Student: The target is the Clostridia protein GXZ75_09325, of the UPF0102 family, or possibly one domain of it: MTFTRLATGKKGEDEAVKELLRRGYHIITRNYRCRFGEIDIIGEKNHQLVFIEVKTRTTLAFGLPQENVNYRKQTKIRRVAQMYLVETRQFHRDISFCVVAVQLNREGKIINIEVIEEAF

The starting binder is a nanobody, numbered sequentially along its chain: QVQLVESGGGLVQAGGSLRLSCAASGFTLEPLRMAWYRQAPGKEREWVAAILTIGGYTKYADSVKGRFTISRDNAKNTVYLQMNSLKPEDTAVYYCYVFSSRKYWGQGTQVTVSA

This is the structural model for those sequences.
């Protein structure tokens, strides 16, 4: 194994940012946290504020990463997003939730990146 | 299936009041944000007011602040826009907006304010 769990997560998030930029996103902030939890990336595209969860997996699992964020995590992310809107006074903004699925091999090399817009 | 049904629009004289309603149904996820937008002839659609489900926080466009009040009836799953001291510049089609799992728009209701 060439990466620790922490280094793998950092690598996955960095690669997600690169892919989002390539797709025309502007990155506002990363690792936003409040008392309800955290959001990995907050960005914008097409006048829409986008709250982004990054899922990183190695290829030890069968198939591609599941794009679904479980209901409990979805609820947490939605509450954190509302707090962001309150703190920044951006109640007027269109919003959406996006998932970026990053798949790495055992050596930490990117095999696949999928951007699921309006994921939940 | 999600449905938004707007009502309460019409013709009113300047200085008058109207109350818009938007009955919302069919959501699998509780709405996160509810809002009113408006579009005047020849102009782009603009945000008017919003209310968040968490804590009931509200915000208004500067042009309507102090005259319009957005509110939500939790029991009826309905959002309202009380519009007071109406001006001819408020003439527009008003759209209900709800975000839950995705964005939902109403068909719009016409508000016409005569001088």
């Amino acid at each position: 194994m060439t990466f620790t769990r922490l280094a793998t997560g950092k690598k996955g998030e960095d690669e997600a940012v690169k892919e989002l930029l390539r797709r025309g996103y502007h990155i506002i902030t990363r690792n936003y946290r409040c008392r309800f939890g955290e959001i990995d990336i907050i960005g914008e595209k097409n006048h829409q504020l986008v709250f982004i969860e990054v899922k990183t997996r190695t290829t030890l699992a069968f198939g591609l990463p599941q794009e679904n964020v479980n209901y409990r995590k979805q609820t947490k992310i939605r509450r954190v997003a509302q707090m962001y809107l309150v703190e920044t006074r951006q109640f007027h903004r269109d919003i959406s939730f996006c998932v970026v699925a990053v798949q790495l091999n055992r050596e930490g090399k990117i095999i696949n990146i999928e951007v699921i817009e309006e994921a939940f | 299936q999600v449905q938004l049904v707007e009502s309460g629009g019409g013709l009113v004289q300047a200085g008058g009041s109207l109350r818009l309603s938007c009955a919302a149904s069919g959501f699998t996820l509780e709405p996160l944000r509810m809002a009113w937008y408006r579009q005047a002839p020849g102009k782009e659609r603009e945000w008017v007011a919003a209310i968040l489900t968490i804590g009931g926080y509200t915000k208004y466009a500067d042009s309507v602040k102090g005259r319009f009040t957005i509110s939500r009836d939790n029991a009826k799953n309905t959002v309202y826009l009380q519009m007071n001291s109406l001006k001819p510049e408020d003439t527009a089609v008003y759209y209900c907006y709800v975000f839950s799992s995705r964005k939902y728009w109403g068909q719009g209701t016409q508000v016409t304010v005569s001088a």

Where do they meet?

Tutor: The target offers helix residues Y71, R78, R79, Q82, M83, L85 and V86, strand residues I95 and F97, and loop residues including F36, R89 and F91 through D94. All structures and binding effects here come from computation, not measurement.

Student: The first step changes the binder with L32H in CDR1 and Y57M in CDR2. What happens?

Tutor: Predicted affinity is much lower. Binder L32 packs against target R78, Q82, I95 and F97, and binder Y57 against V86 and F91. The variant has no reliable pose, and neither change can be blamed individually.

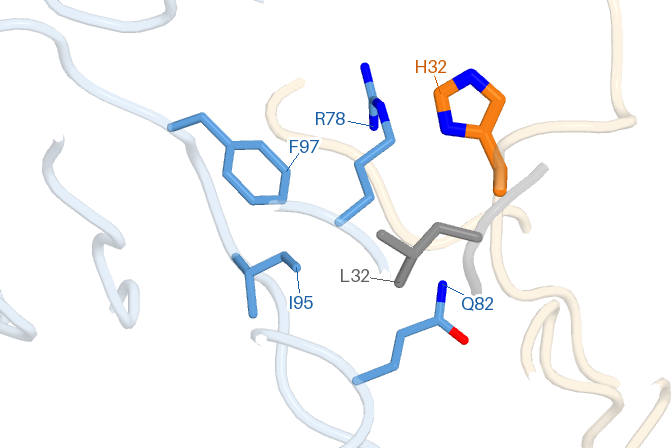
L32H beside target R78, Q82, I95 and F97, with the old side chain gray, the new one orange and target residues blue. Throughout, dashed lines are the polar contacts of just the one model drawn; the text follows the consensus of the predictions, so the two can differ.

Student: What about R33K in CDR1 with S101V in CDR3?

Tutor: The pair is expected to help, and becomes the current lead. Binder R33 hydrogen-bonds to the backbone of target F91 and H92, whereas lysine reaches that of F91 and R93. V101 only grazes target F120, and binder Y97 loses its hydrogen bond to D94. Lysine may fit this loop better, but the credit cannot be divided.

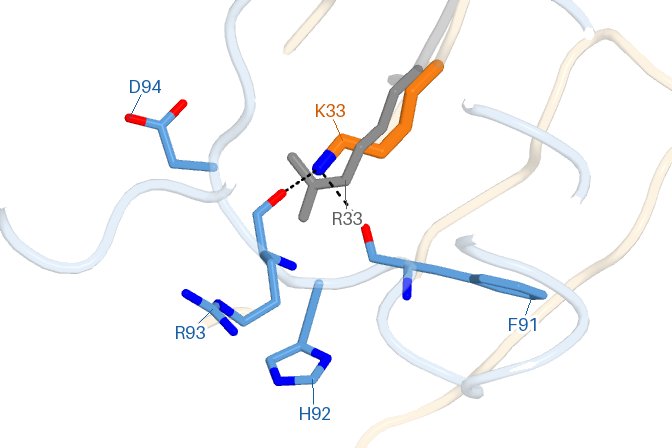
R33K with target F91, H92, R93 and D94.

Student: And Y57P?

Tutor: The modelled interaction gets weaker. Proline keeps target F91 but loses V86. Binder T53 and I54 also lose contacts with Q82 and M83, suggesting that the rigid residue disturbs CDR2.

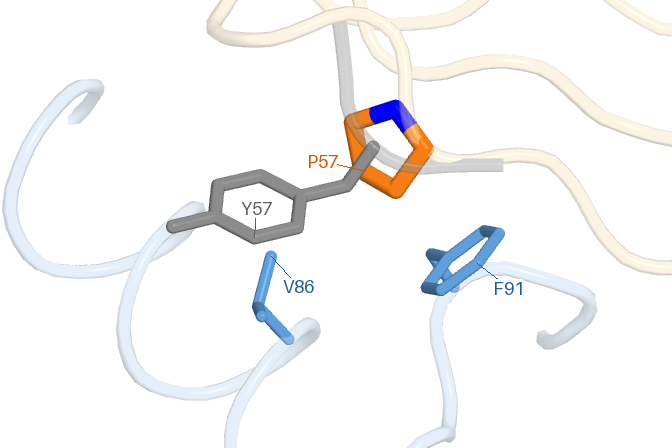
Y57P with target V86 and F91.

Student: How does L32F fare?

Tutor: It is predicted to diminish binding sharply. No dependable pose emerges. Phenylalanine is hydrophobic too, but may be too bulky for leucine's place among target R78, Q82, I95 and F97.

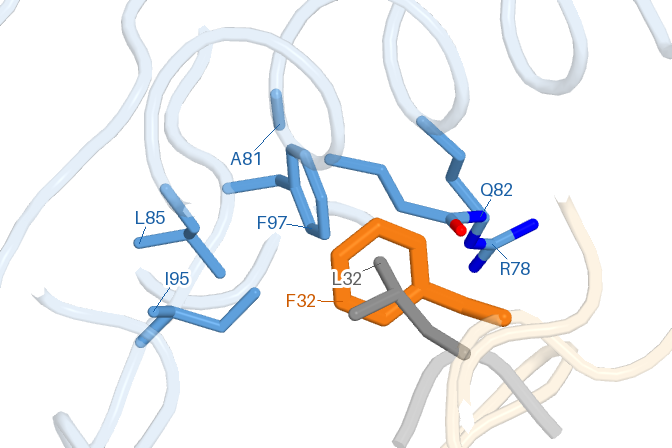
L32F among target R78, Q82, I95 and F97.

Student: And L32D?

Tutor: This is expected to hurt badly, again leaving the pose uncertain. Although target R78 is nearby, a charge against I95 and F97 is probably costly. The position seems to need both leucine's size and its nonpolar character.

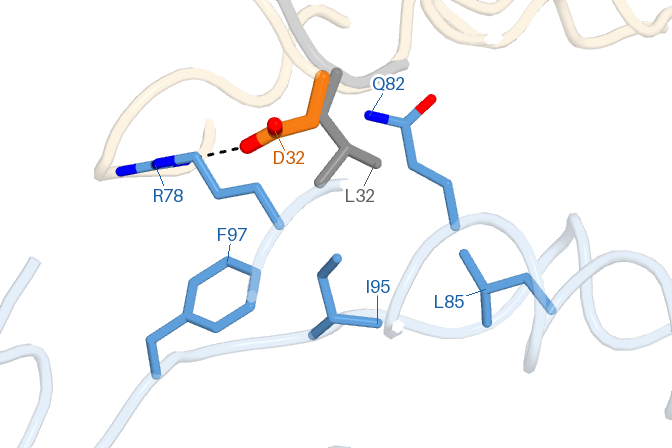
L32D among target R78, Q82, I95 and F97.

Student: What does T53V do in CDR2?

Tutor: Predicted affinity is lower. The backbone hydrogen bond from position 53 to target Q82 disappears, as does binder I54's contact with M83. Valine has a similar shape, so threonine's hydroxyl may help position the loop.

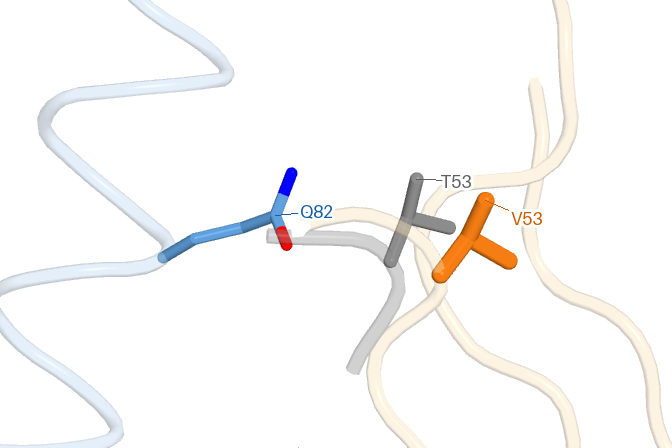
T53V beside target Q82.

Student: What about L29M in CDR1?

Tutor: It is predicted to be harmless, with no clear gain, so leucine stays. Methionine keeps the packing on target Y71 and R78 and adds Q74. An extra contact need not mean a better design.

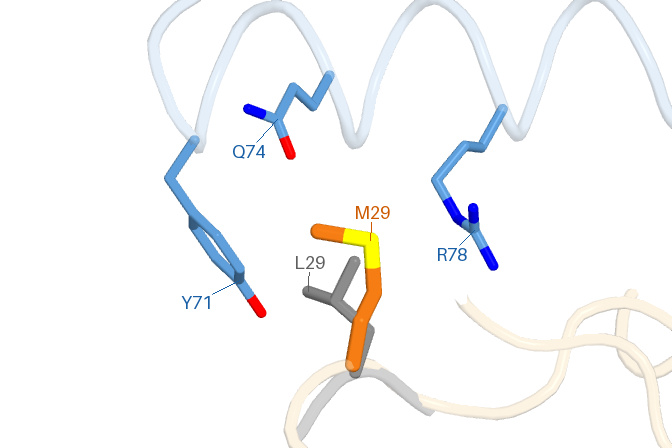
L29M with target Y71, Q74 and R78.

Student: And L52F in CDR2?

Tutor: The modelled interaction gets far weaker. Leucine rests against target L85 and F91, while the variant cannot be placed with confidence. A rigid ring may crowd that space.

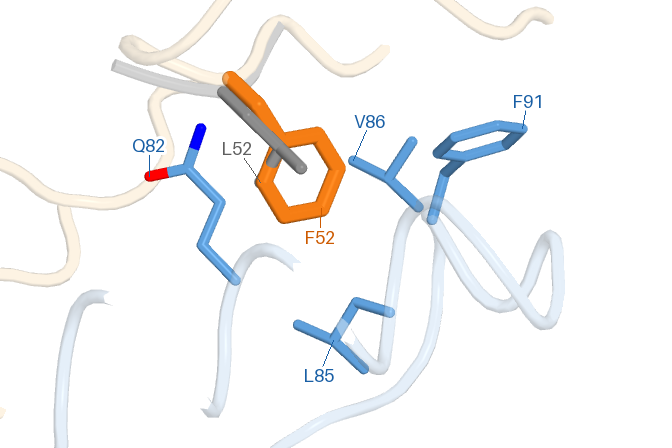
L52F near target Q82, L85, V86 and F91.

Student: How about S100D in CDR3?

Tutor: It is predicted to be harmful. The backbone hydrogen bond to target R78 survives, but aspartate forms no salt bridge with it. Binder V101 even gains packing on F120, so the contacts do not explain the decline.

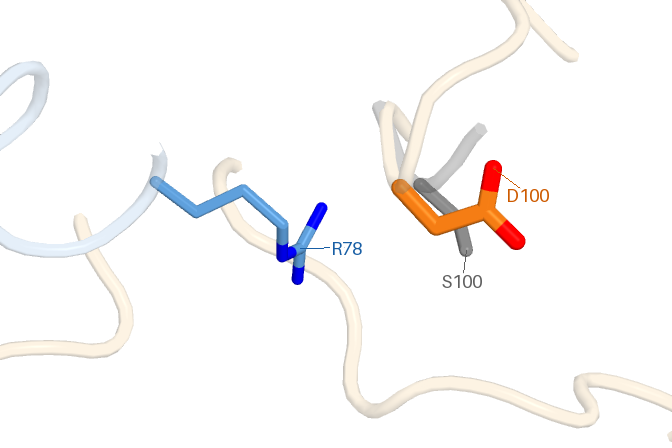
S100D beside target R78.

Student: What comes of I54L in CDR2?

Tutor: It is predicted to boost binding, and joins the current lead. Leucine retains the packing on target F36, Q82 and M83 and the backbone hydrogen bond to Q82, while also reaching R79. Branching farther from the backbone may suit this surface better.

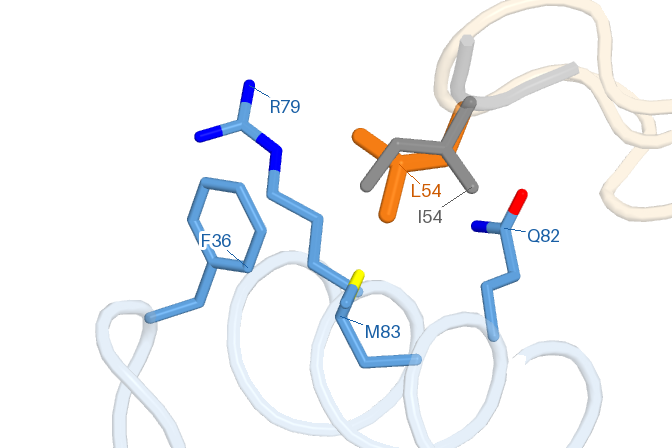
I54L with target F36, R79, Q82 and M83.

Student: And Y57V?

Tutor: Predicted affinity is far lower. Valine still touches target V86 and F91, and binder K59 gains a hydrogen bond to H92. Tyrosine's broad ring may cover the patch better than valine or proline, though the contacts leave the size of this loss unexplained.

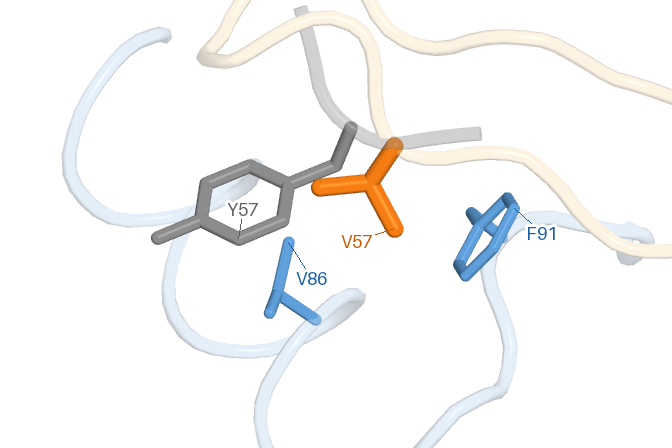
Y57V with target V86 and F91.

Student: What about K33D together with L52Y?

Tutor: Together they are expected to hurt greatly, and no trustworthy pose results. Aspartate cannot donate lysine's hydrogen bonds to the backbone of target F91 and R93. Tyrosine may crowd L85 and F91, as suspected for L52F. Either change could be responsible.

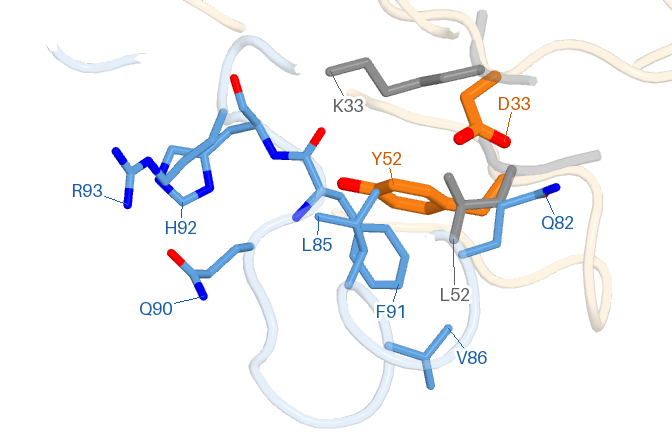
L52Y and K33D, overlaid on the current lead's pose, near target L85, F91, H92 and R93.

Student: How does F99D fare in CDR3?

Tutor: It is predicted to be very harmful. Phenylalanine packs against target I95 and F97, whereas aspartate merely brushes R78 and I95. Binder E30 also loses its backbone hydrogen bond to R78. New hydrogen bonds from binder K59 and K103 apparently cannot replace the hydrophobic packing.

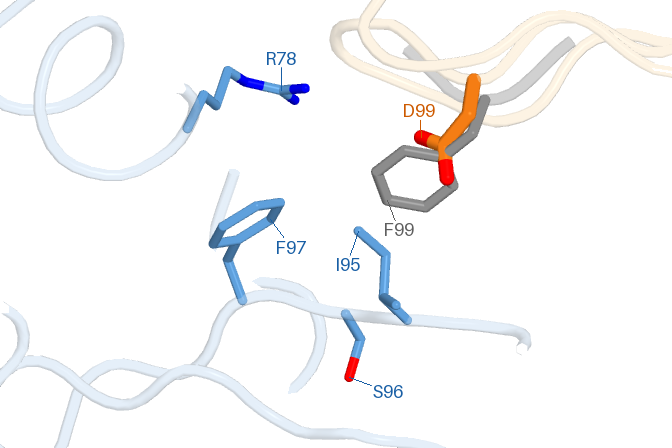
F99D near target R78, I95 and F97.

Student: And L29Y with K103H in CDR3?

Tutor: The modelled interaction gets much weaker. Tyrosine keeps target Y71 and hydrogen-bonds to Q74, but leaves R78. Histidine, shorter than lysine and mostly neutral, gives up the salt bridge to target D94. Both losses could matter.

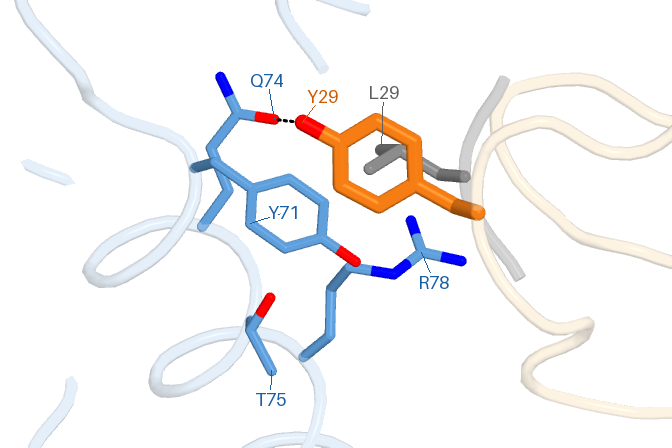
L29Y with target Y71, Q74, T75 and R78.

Student: What does V101Y do?

Tutor: Predicted affinity is about the same, so valine stays. Tyrosine packs against target F120, which valine hardly reaches, and binder K59 gains a hydrogen bond to H92. Binder E30 loses its bond to R78, perhaps offsetting these gains.

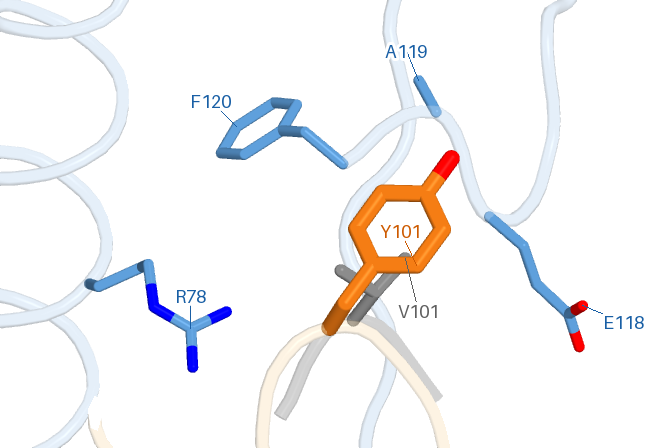
V101Y near target R78, E118 and F120.

Student: And F99I?

Tutor: It is predicted to diminish binding severely. Isoleucine keeps target I95 but misses F97, and new hydrogen bonds from binder K59 and K103 do not compensate. As aspartate also loses F97, the phenylalanine ring's reach seems important, beyond simply being hydrophobic.

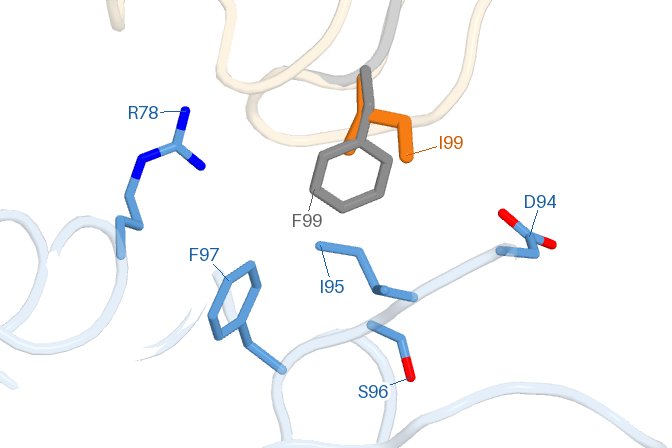
F99I near target I95 and F97.

Student: What about K59D in CDR2?

Tutor: It is expected to help greatly, and enters the current lead. Lysine hydrogen-bonds to the backbone of target R89, putting like charges near each other. Aspartate instead forms a salt bridge with R89 while still packing on F91, which probably explains the gain. Binder framework residue W47 also picks up F91, while L29 loses Y71.

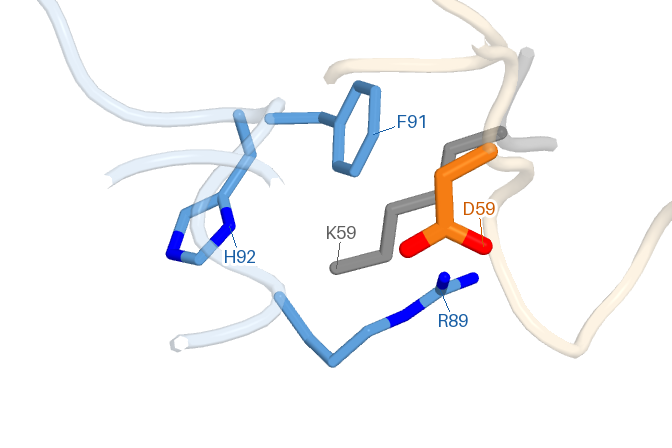
K59D with target R89, F91 and H92.

Student: Which design is best overall?

Tutor: The one carrying R33K, I54L, K59D and S101V, with a confidently modelled interface and far higher predicted affinity than the start: QVQLVESGGGLVQAGGSLRLSCAASGFTLEPLKMAWYRQAPGKEREWVAAILTLGGYTDYADSVKGRFTISRDNAKNTVYLQMNSLKPEDTAVYYCYVFSVRKYWGQGTQVTVSA

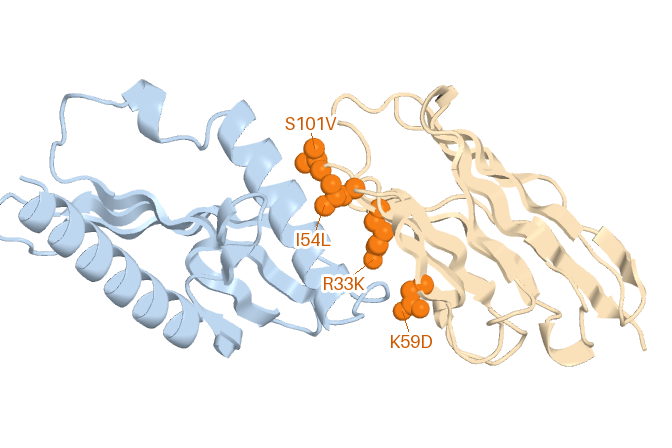
The final complex, with the target pale blue, the binder pale orange and side chains that differ from the start as orange spheres.

Student: So what does this target want from a binder?

Tutor: The predictions favor closely fitted hydrophobic side chains on two patches. Target I95 and F97 take binder L32 and the ring of F99. Target L85, V86 and F91 take L52 and the ring of Y57. Nearby, leucine at 54 covers target F36, R79 and M83, and threonine at 53 keeps a backbone hydrogen bond to Q82.

Around these patches, they favor aspartate at binder 59 opposite target R89. Lysine at 33 against the target's loop backbone and lysine at 103 opposite D94 are also worth keeping, though neither is tested alone. Binder 29 tolerates methionine and 101 tolerates tyrosine, without predicted benefit.

The predictions argue against aromatic rings at binder 32 or 52, aspartate at 32, 99 or 100, valine at 53, and smaller side chains in place of the rings at 57 and 99.